# A helical minibinder against a bacterial DUF4265 protein

The starting design is a 90-residue helical minibinder that lays helices 2 and 4 against the strands of its target, a bacterial DUF4265 domain-containing protein.

Target sequence: MKMKKLFLNLEVIDGYPPVSMESIWAEVTEEGYLKINNIPFYSKEISLGDIVSGIQTEENYLFYDKTIIHSQNSTLRIIFFNENQKFKDKILTKLIDLGCEYEAFNVNFYAINIPIQVDIEDIYLFLDEFVETDDLDYDTGYLAQ

Starting binder: MEEIRKFIKELIKESKEYIKENNNDFDMKSKLKKEFKKFSKEELEKMLEVLKELQKEAEKELKEKGGRMSLELSIIMDMIELVEEELEKR

Predicted starting complex, target first:
């Protein structure tokens, strides 16, 4: 149950993502690898539960090296344009009911974990209605499906 | 103990504001590391107790909401790591 903060370098293209680095908490495994314990907000390479290696640099900075085992989880990111709290709660509750998990970056930006047993097409179908109305948009991270 | 708890809560609030304005977790962690170096071993031990209490409270709140992580919990975990590292040096 030992947790370490892992930093990931991000490829910034045309100003996105708006940062060159993301941090993620990981659990140290018995073998000395790192099991990803956050849903990434920007990375396209990893998802929650992935087993990865890290490279220790100076003064407690641990950087992502490579993925050892993918967890078969997929990642989406949602940005809400409709800031009504009841609307946002409705969307997030439905995602939970469908079998997903989420983490908040802020009140309008969320990362969503989609386990392999949840058909990602059902998630797209649900969200697309609200993209059409400009209530939200979404983007993909690492996709295992 | 009340003074330490108040200090820690204020530091968490300032760190949240820093992250929201700058989106630079690496730099925030570096600033916190310098801050914790200013305190005695005894003070750091008391801060660690407070931080662990706050961690449990934040984890409970997250579980009730269905989320996996919050900015507040992440900052508390950063502080715990930094305080433990500093104590190990003493």
């Amino acid at each position: 149950m030992k947790m370490k903060k892992l930093f990931l370098n991000l490829e910034v293209i045309d100003g996105y993502p708006p940062v060159s680095m993301e941090s993620i908490w990981a659990e140290v495994t018995e073998e000395g690898y790192l099991k990803i314990n956050n849903i990434p907000f920007y990375s396209k390479e990893i998802s929650l539960g992935d087993i990865v290696s890290g490279i220790q640099t100076e003064e407690n900075y641990l950087f992502y090296d490579k993925t050892i085992i993918h967890s078969q989880n997929s990642t989406l990111r949602i940005i809400f344009f409709n800031e009504n709290q009841k609307f946002k709660d409705k969307i997030l509750t439905k995602l939970i009911d469908l079998g997903c998990e989420y983490e908040a970056f802020n009140v309008n930006f969320y990362a969503i974990n989609i386990p392999i047993q949840v058909d990602i097409e059902d998630i797209y179908l649900f969200l697309d209605e609200f993209v059409e109305t400009d209530d939200l948009d979404y983007d993909t991270g690492y996709l295992a499906q | 103990m009340e003074e330490i708890r108040k200090f820690i809560k204020e530091l968490i609030k300032e760190s949240k504001e820093y992250i929201k304005e700058n989106n630079n977790d690496f730099d925030m962690k570096s600033k916190l590391k310098k801050e914790f170096k200013k305190f005695s071993k005894e003070e750091l031990e008391k801060m660690l107790e407070v931080l662990k209490e706050l961690q449990k409270e934040a984890e409970k709140e997250l579980k009730e909401k269905g989320g996996r992580m919050s900015l507040e919990l992440s900052i508390i975990m950063d502080m715990i790591e930094l305080v433990e590292e500093e104590l190990e040096k003493r």

On helix 2, the binder's F26 sits among target F7, M21, Y61 and F63, while D25 pairs with target K5. Helix 4 covers target W25, and the binder's loop residue R68 reaches target E101 and E103. Every structure and outcome here comes from computation, with no affinity measured. Substitutions always refer to the binder, and each variant is built on the running best and compared with it.

## The helices near target K5 and W25

The first variant combines S74D and I75V on helix 4, and predicted binding is stronger. D74 keeps the serine's hydrogen bond to target W25 and adds a salt bridge with target K5, while position 75 has no steady contact either way. The binder's E81 also gains contacts with W25 and the K5 backbone. The new charge pair is a plausible cause, though it isn't tested alone. Both substitutions are kept.

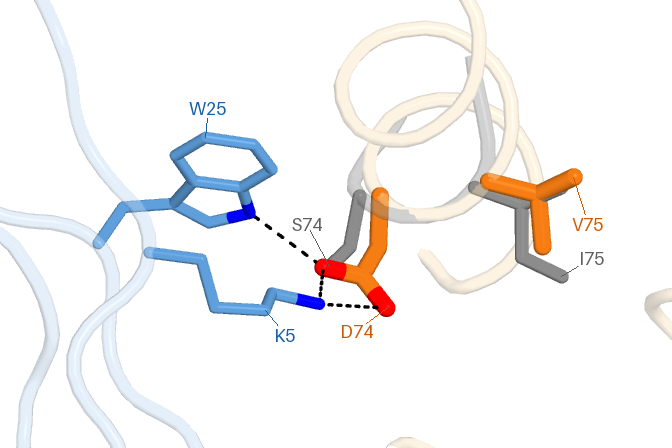
S74D and I75V near target K5 and W25, with old side chains in gray, new ones in orange and target residues in blue. Dashes in these pictures mark polar contacts in a single prediction; a bond that most other predictions lack is treated as absent in the text.

K33Q on helix 2, with D78S on helix 4, gives a better predicted binder. Q33 loses the lysine's hydrogen bond to the target E59 backbone. S78 trades a salt bridge with target K5 for a hydrogen bond and still rests on target W25, while binder F26 and K29 gain contacts with target Y61. With binder D25 and D74 already beside K5, a third carboxylate may be unnecessary. The pair joins the running best.

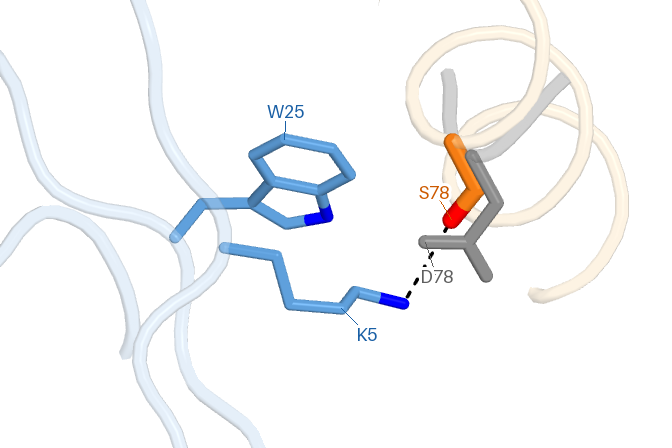
D78S with target K5 and W25.

## The loop facing target E101, Y102 and E103

With R68F, predicted binding is weaker. The arginine forms salt bridges with target E101 and E103, lies against I39 and L48, and hydrogen-bonds to the N37 backbone, while its own backbone bonds to that of Y102. Phenylalanine keeps only packing against E103, probably because a ring offers neither the charge nor the hydrogen-bond donors. R68 stays.

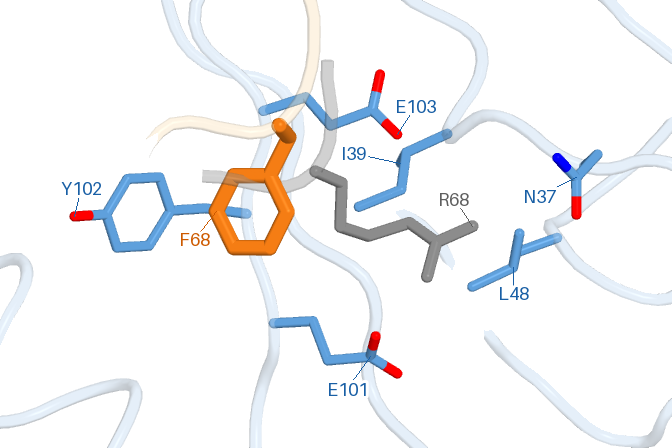
R68F among target N37, I39, L48, E101, Y102 and E103.

R68Y plus M77E makes a far poorer predicted binder. The model cannot place this variant reliably, so its contacts are unknown. It removes the loop arginine and puts a charge on helix 4 where methionine covers target M3 and W25. Either could hurt, and neither is retained.

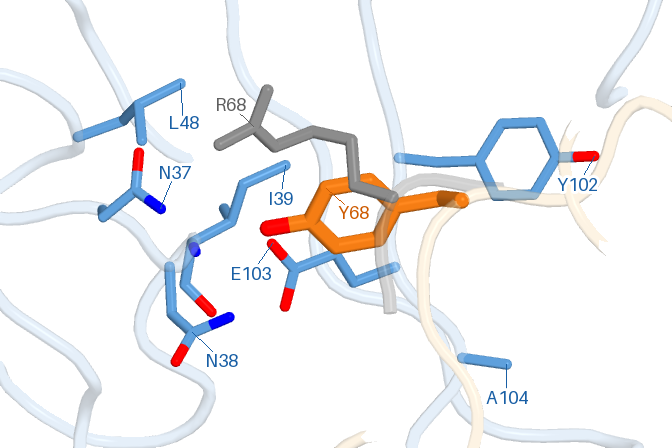
R68Y laid onto the earlier design's pose, near target N37, I39, L48, Y102 and E103.

Replacing the loop glycines through G66F and G67S weakens predicted binding. Both glycines only graze target Y102. S67 now packs against it and binder K65 gains a backbone hydrogen bond to it, while F66 merely brushes the surface. These contacts don't explain the decline, although the loop may need glycine's backbone freedom. The glycines remain.

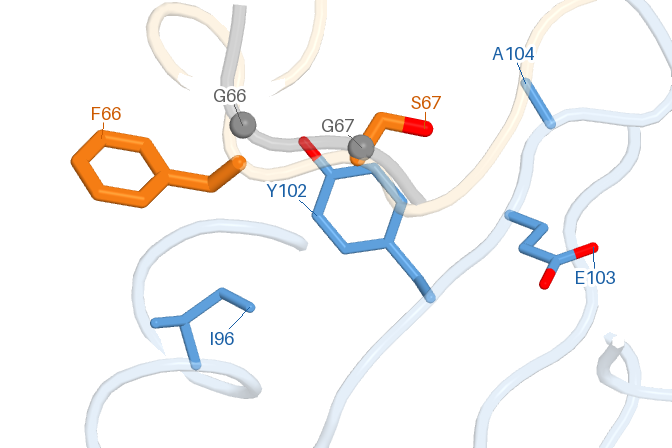
G66F and G67S beside target I96, Y102, E103 and A104.

## The target's aromatic patch and neighboring strands

For F26R with M77H, predicted binding is much weaker. No dependable pose emerges. Arginine brings a charge to the hydrophobic cluster of target F7, M21, Y61 and F63, and histidine puts a polar ring against target M3 and W25. Both look chemically unfavorable, but their effects can't be separated, and the running best is unchanged.

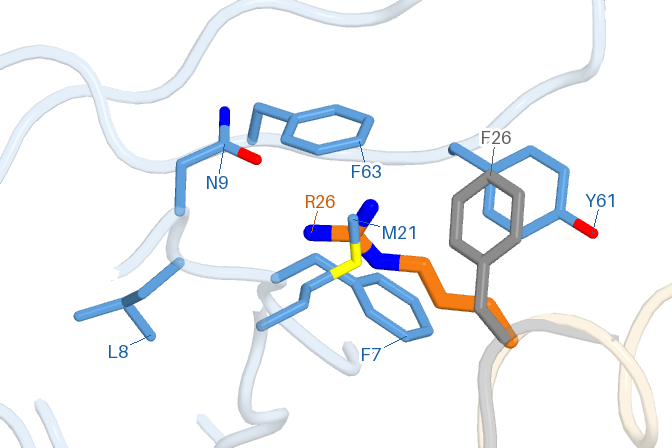
F26R laid onto the earlier design's pose, near target F7, M21, Y61 and F63.

N23T, in the loop before helix 2, and E81R, on helix 4, together yield a much poorer predicted binder. T23 packs against target F105, which the asparagine hardly reaches. R81 stays on target W25, but loses the glutamate's contacts with K4 and the K5 backbone, bonding to the M3 backbone instead. Binder M77 and S78 lose packing too. A positive charge may be unwelcome on this lysine-rich strand. Both are dropped.

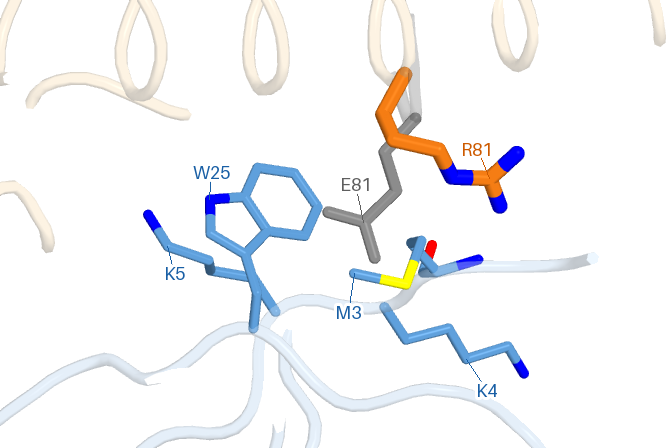
E81R with target M3, K4, K5 and W25.

K29W on helix 2, paired with G66R in the loop, leaves predicted binding about the same. Like the lysine, W29 touches target F7 and Y61 and hydrogen-bonds to the N60 backbone, but it packs on K5 in place of N60. R66 only skims target I96. The substitutions could both be neutral or could offset each other, and neither is adopted.

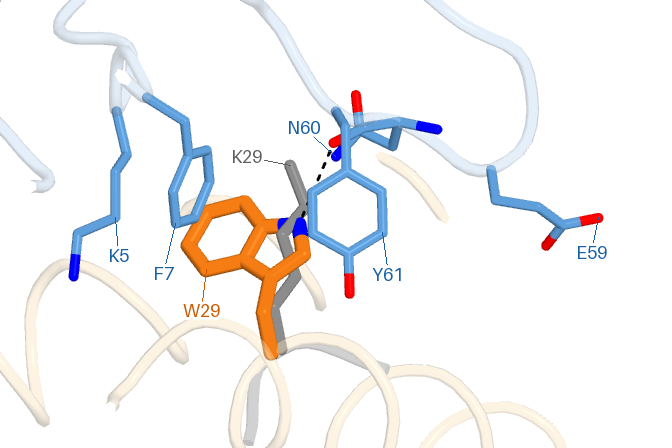
K29W with target K5, F7, E59, N60 and Y61.

K29F alone strengthens predicted binding. The phenylalanine gives up the hydrogen bond to the target N60 backbone and nestles against K5, F7 and Y61. Binder S30 and Q33 gain hydrogen bonds to Y61, although F26 loses its backbone bond there. A compact ring seems to suit this aromatic patch, and it also removes a positive charge near target K5. This becomes the running best.

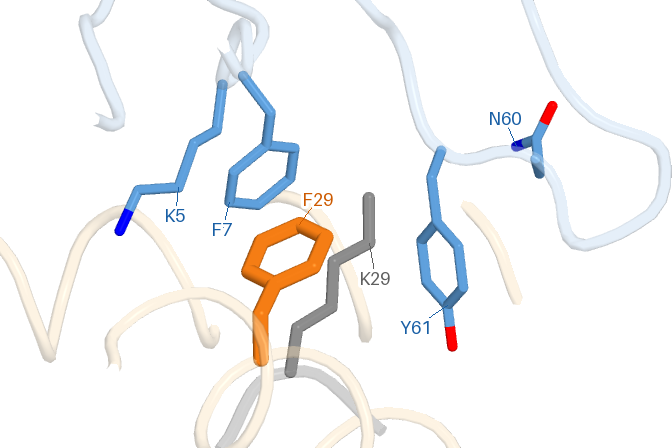
K29F with target K5, F7, N60 and Y61.

One turn away, F26W produces a far poorer predicted binder. Tryptophan touches the same target residues as phenylalanine: F7, M21, Y61 and F63. However, binder D25 stops packing against target K5 and S23, and Q33 loses its hydrogen bond to Y61. The larger ring probably nudges helix 2 out of position, so F26 stays.

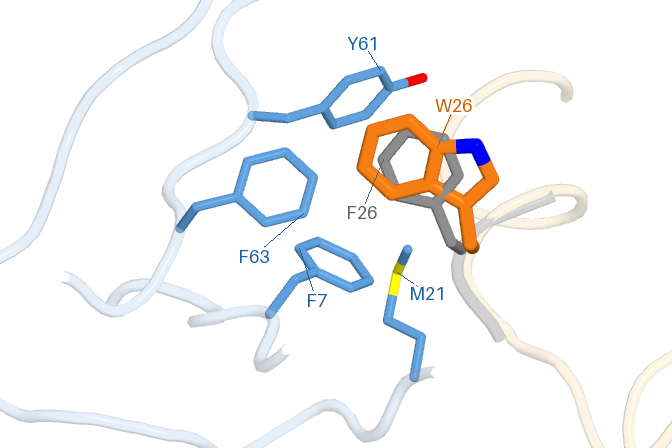
F26W among target F7, M21, Y61 and F63.

When F29W is combined with S78N, predicted binding is much weaker. W29 still meets target K5, F7 and Y61, and N78 reproduces the serine's contacts with K5 and W25. Again the losses are nearby, in binder D25's packing and S30's hydrogen bond to Y61. Extra bulk on both sides of K5 may crowd the site, but neither substitution can be singled out. Both are discarded.

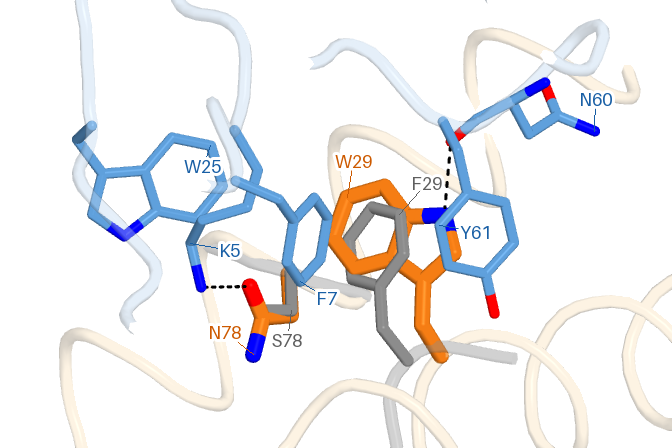
F29W and S78N with target K5, F7, W25, N60 and Y61.

Q33R leaves predicted binding essentially unchanged. In the running best, the glutamine hydrogen-bonds to the target E59 backbone and both bonds to and packs against Y61. Arginine does all that and adds contacts with N60, to no evident benefit. The position appears to tolerate either long polar side chain, and Q33 is retained.

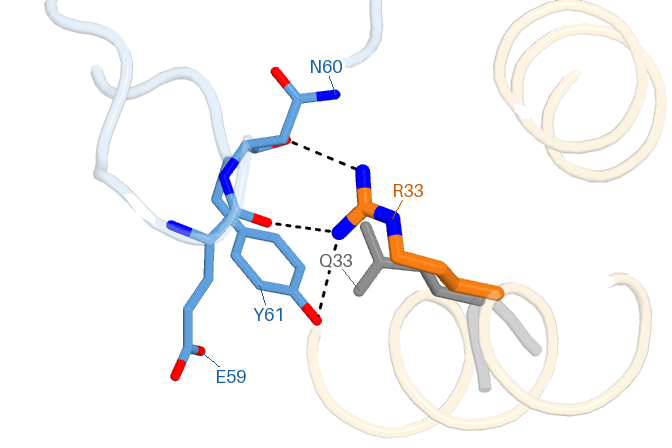
Q33R beside target E59, N60 and Y61.

## Along helix 4 and its preceding loop

Q33R together with D74Y is a much poorer predicted binder. Y74 packs against target K5 and W25 and hydrogen-bonds to S23, but the aspartate's salt bridge to K5 and hydrogen bond to W25 are gone. R33 loses contact with target Y61, and binder M77 comes off target M3. Since Q33R alone makes little difference, D74Y is the likely cause, presumably through lost charge and added bulk. The running best stands.

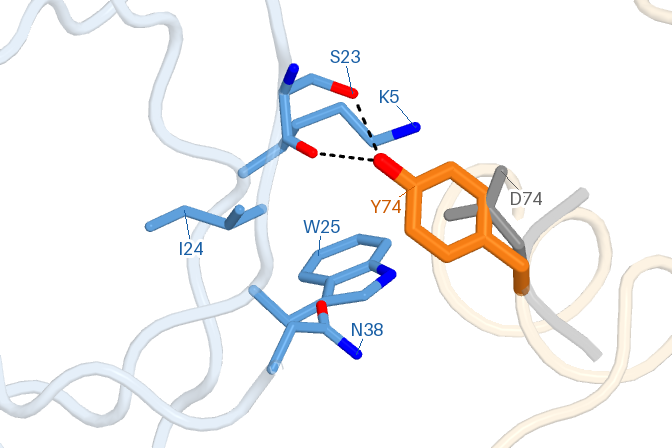
D74Y with target K5, S23, I24, W25 and N38.

Predicted binding is weaker with R68M and E85T. Methionine is long and flexible but uncharged, and like phenylalanine it keeps only packing against target E103. On helix 4, the shorter T85 loses the glutamate's hydrogen bond and packing with target N60. Either loss could contribute, and both original residues stay.

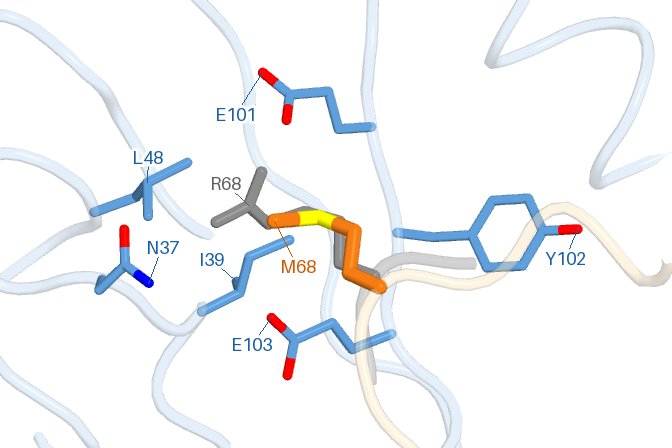
R68M among target N37, I39, L48, E101, Y102 and E103.

G67I with E81F sharply weakens predicted binding. I67 gains packing against target Y102. F81 lies against target K4, W25 and N60 but cannot make the glutamate's hydrogen bond to the K5 backbone, and binder D25 and M77 lose packing. A stiffer loop or the loss of that polar contact could be responsible. Neither substitution goes forward.

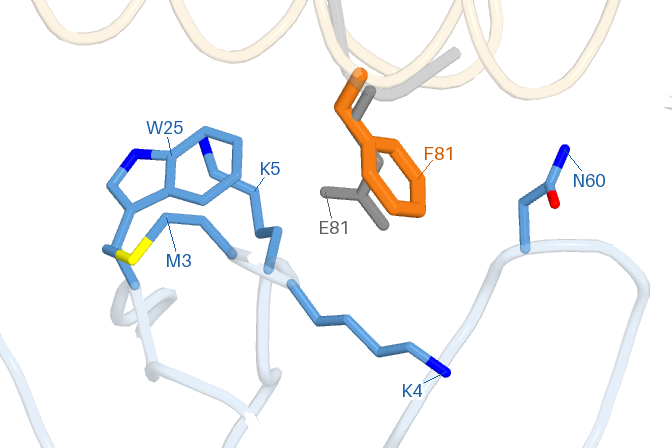
E81F with target M3, K4, K5, W25 and N60.

Combining R68L and D74Y gives a far poorer predicted binder. Its placement is too uncertain to read contacts from. The variant removes the charges that pair with target E101 and E103 at one site and with target K5 at the other, so the result fits the earlier replacements at both positions. It is set aside.

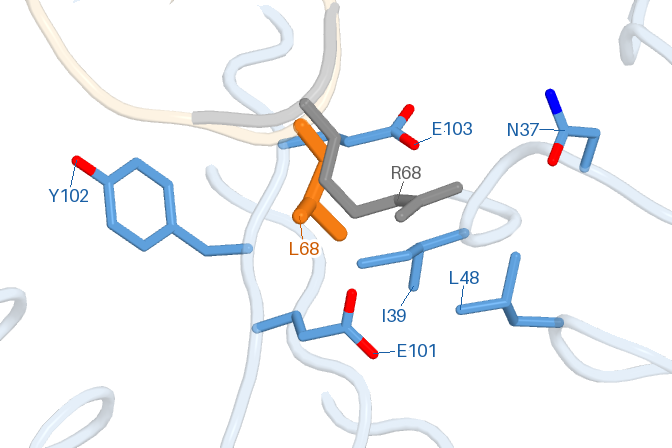
R68L laid onto the earlier design's pose, near target N37, I39, L48, E101, Y102 and E103.

## The whole interface

The best design overall carries K29F, K33Q, S74D, I75V and D78S. Its predicted binding is much stronger than that of the starting design, and its interface is modelled with confidence.

Final binder: MEEIRKFIKELIKESKEYIKENNNDFDMFSKLQKEFKKFSKEELEKMLEVLKELQKEAEKELKEKGGRMSLELDVIMSMIELVEEELEKR

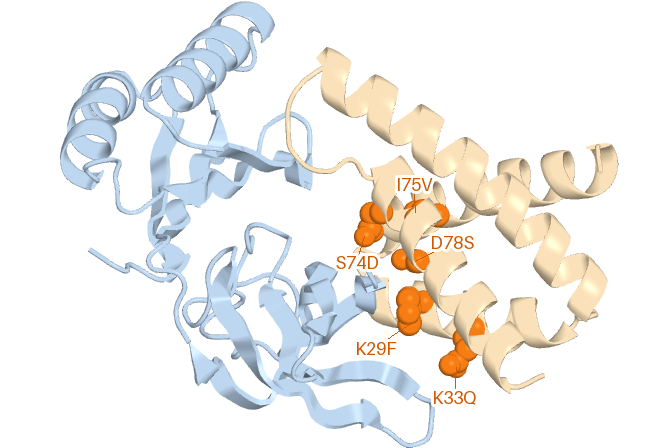
The final complex, with the target in pale blue, the binder in pale orange and side chains that differ from the start as orange spheres.

The predictions favor phenylalanine at binder positions 26 and 29, covering the target's patch around F7 and Y61, with glutamine or arginine at 33. Around target K5 and W25, they favor aspartates at binder 25 and 74, a small serine at 78, methionine at 77 and glutamate at 81, though the evidence here comes from modelled contacts and paired substitutions. Binder E85 and E88 extend the interface to target N60 and K2. In the loop, the predictions favor R68 against target E101 and E103, preceded by the two glycines.

They argue against uncharged replacements for binder R68, tryptophan at 26 and tyrosine at 74, and more tentatively against arginine or phenylalanine at 81 and charged or polar residues at 77. Extra bulk is not reliably rewarded, since a larger side chain can keep all its own contacts while its neighbors lose theirs.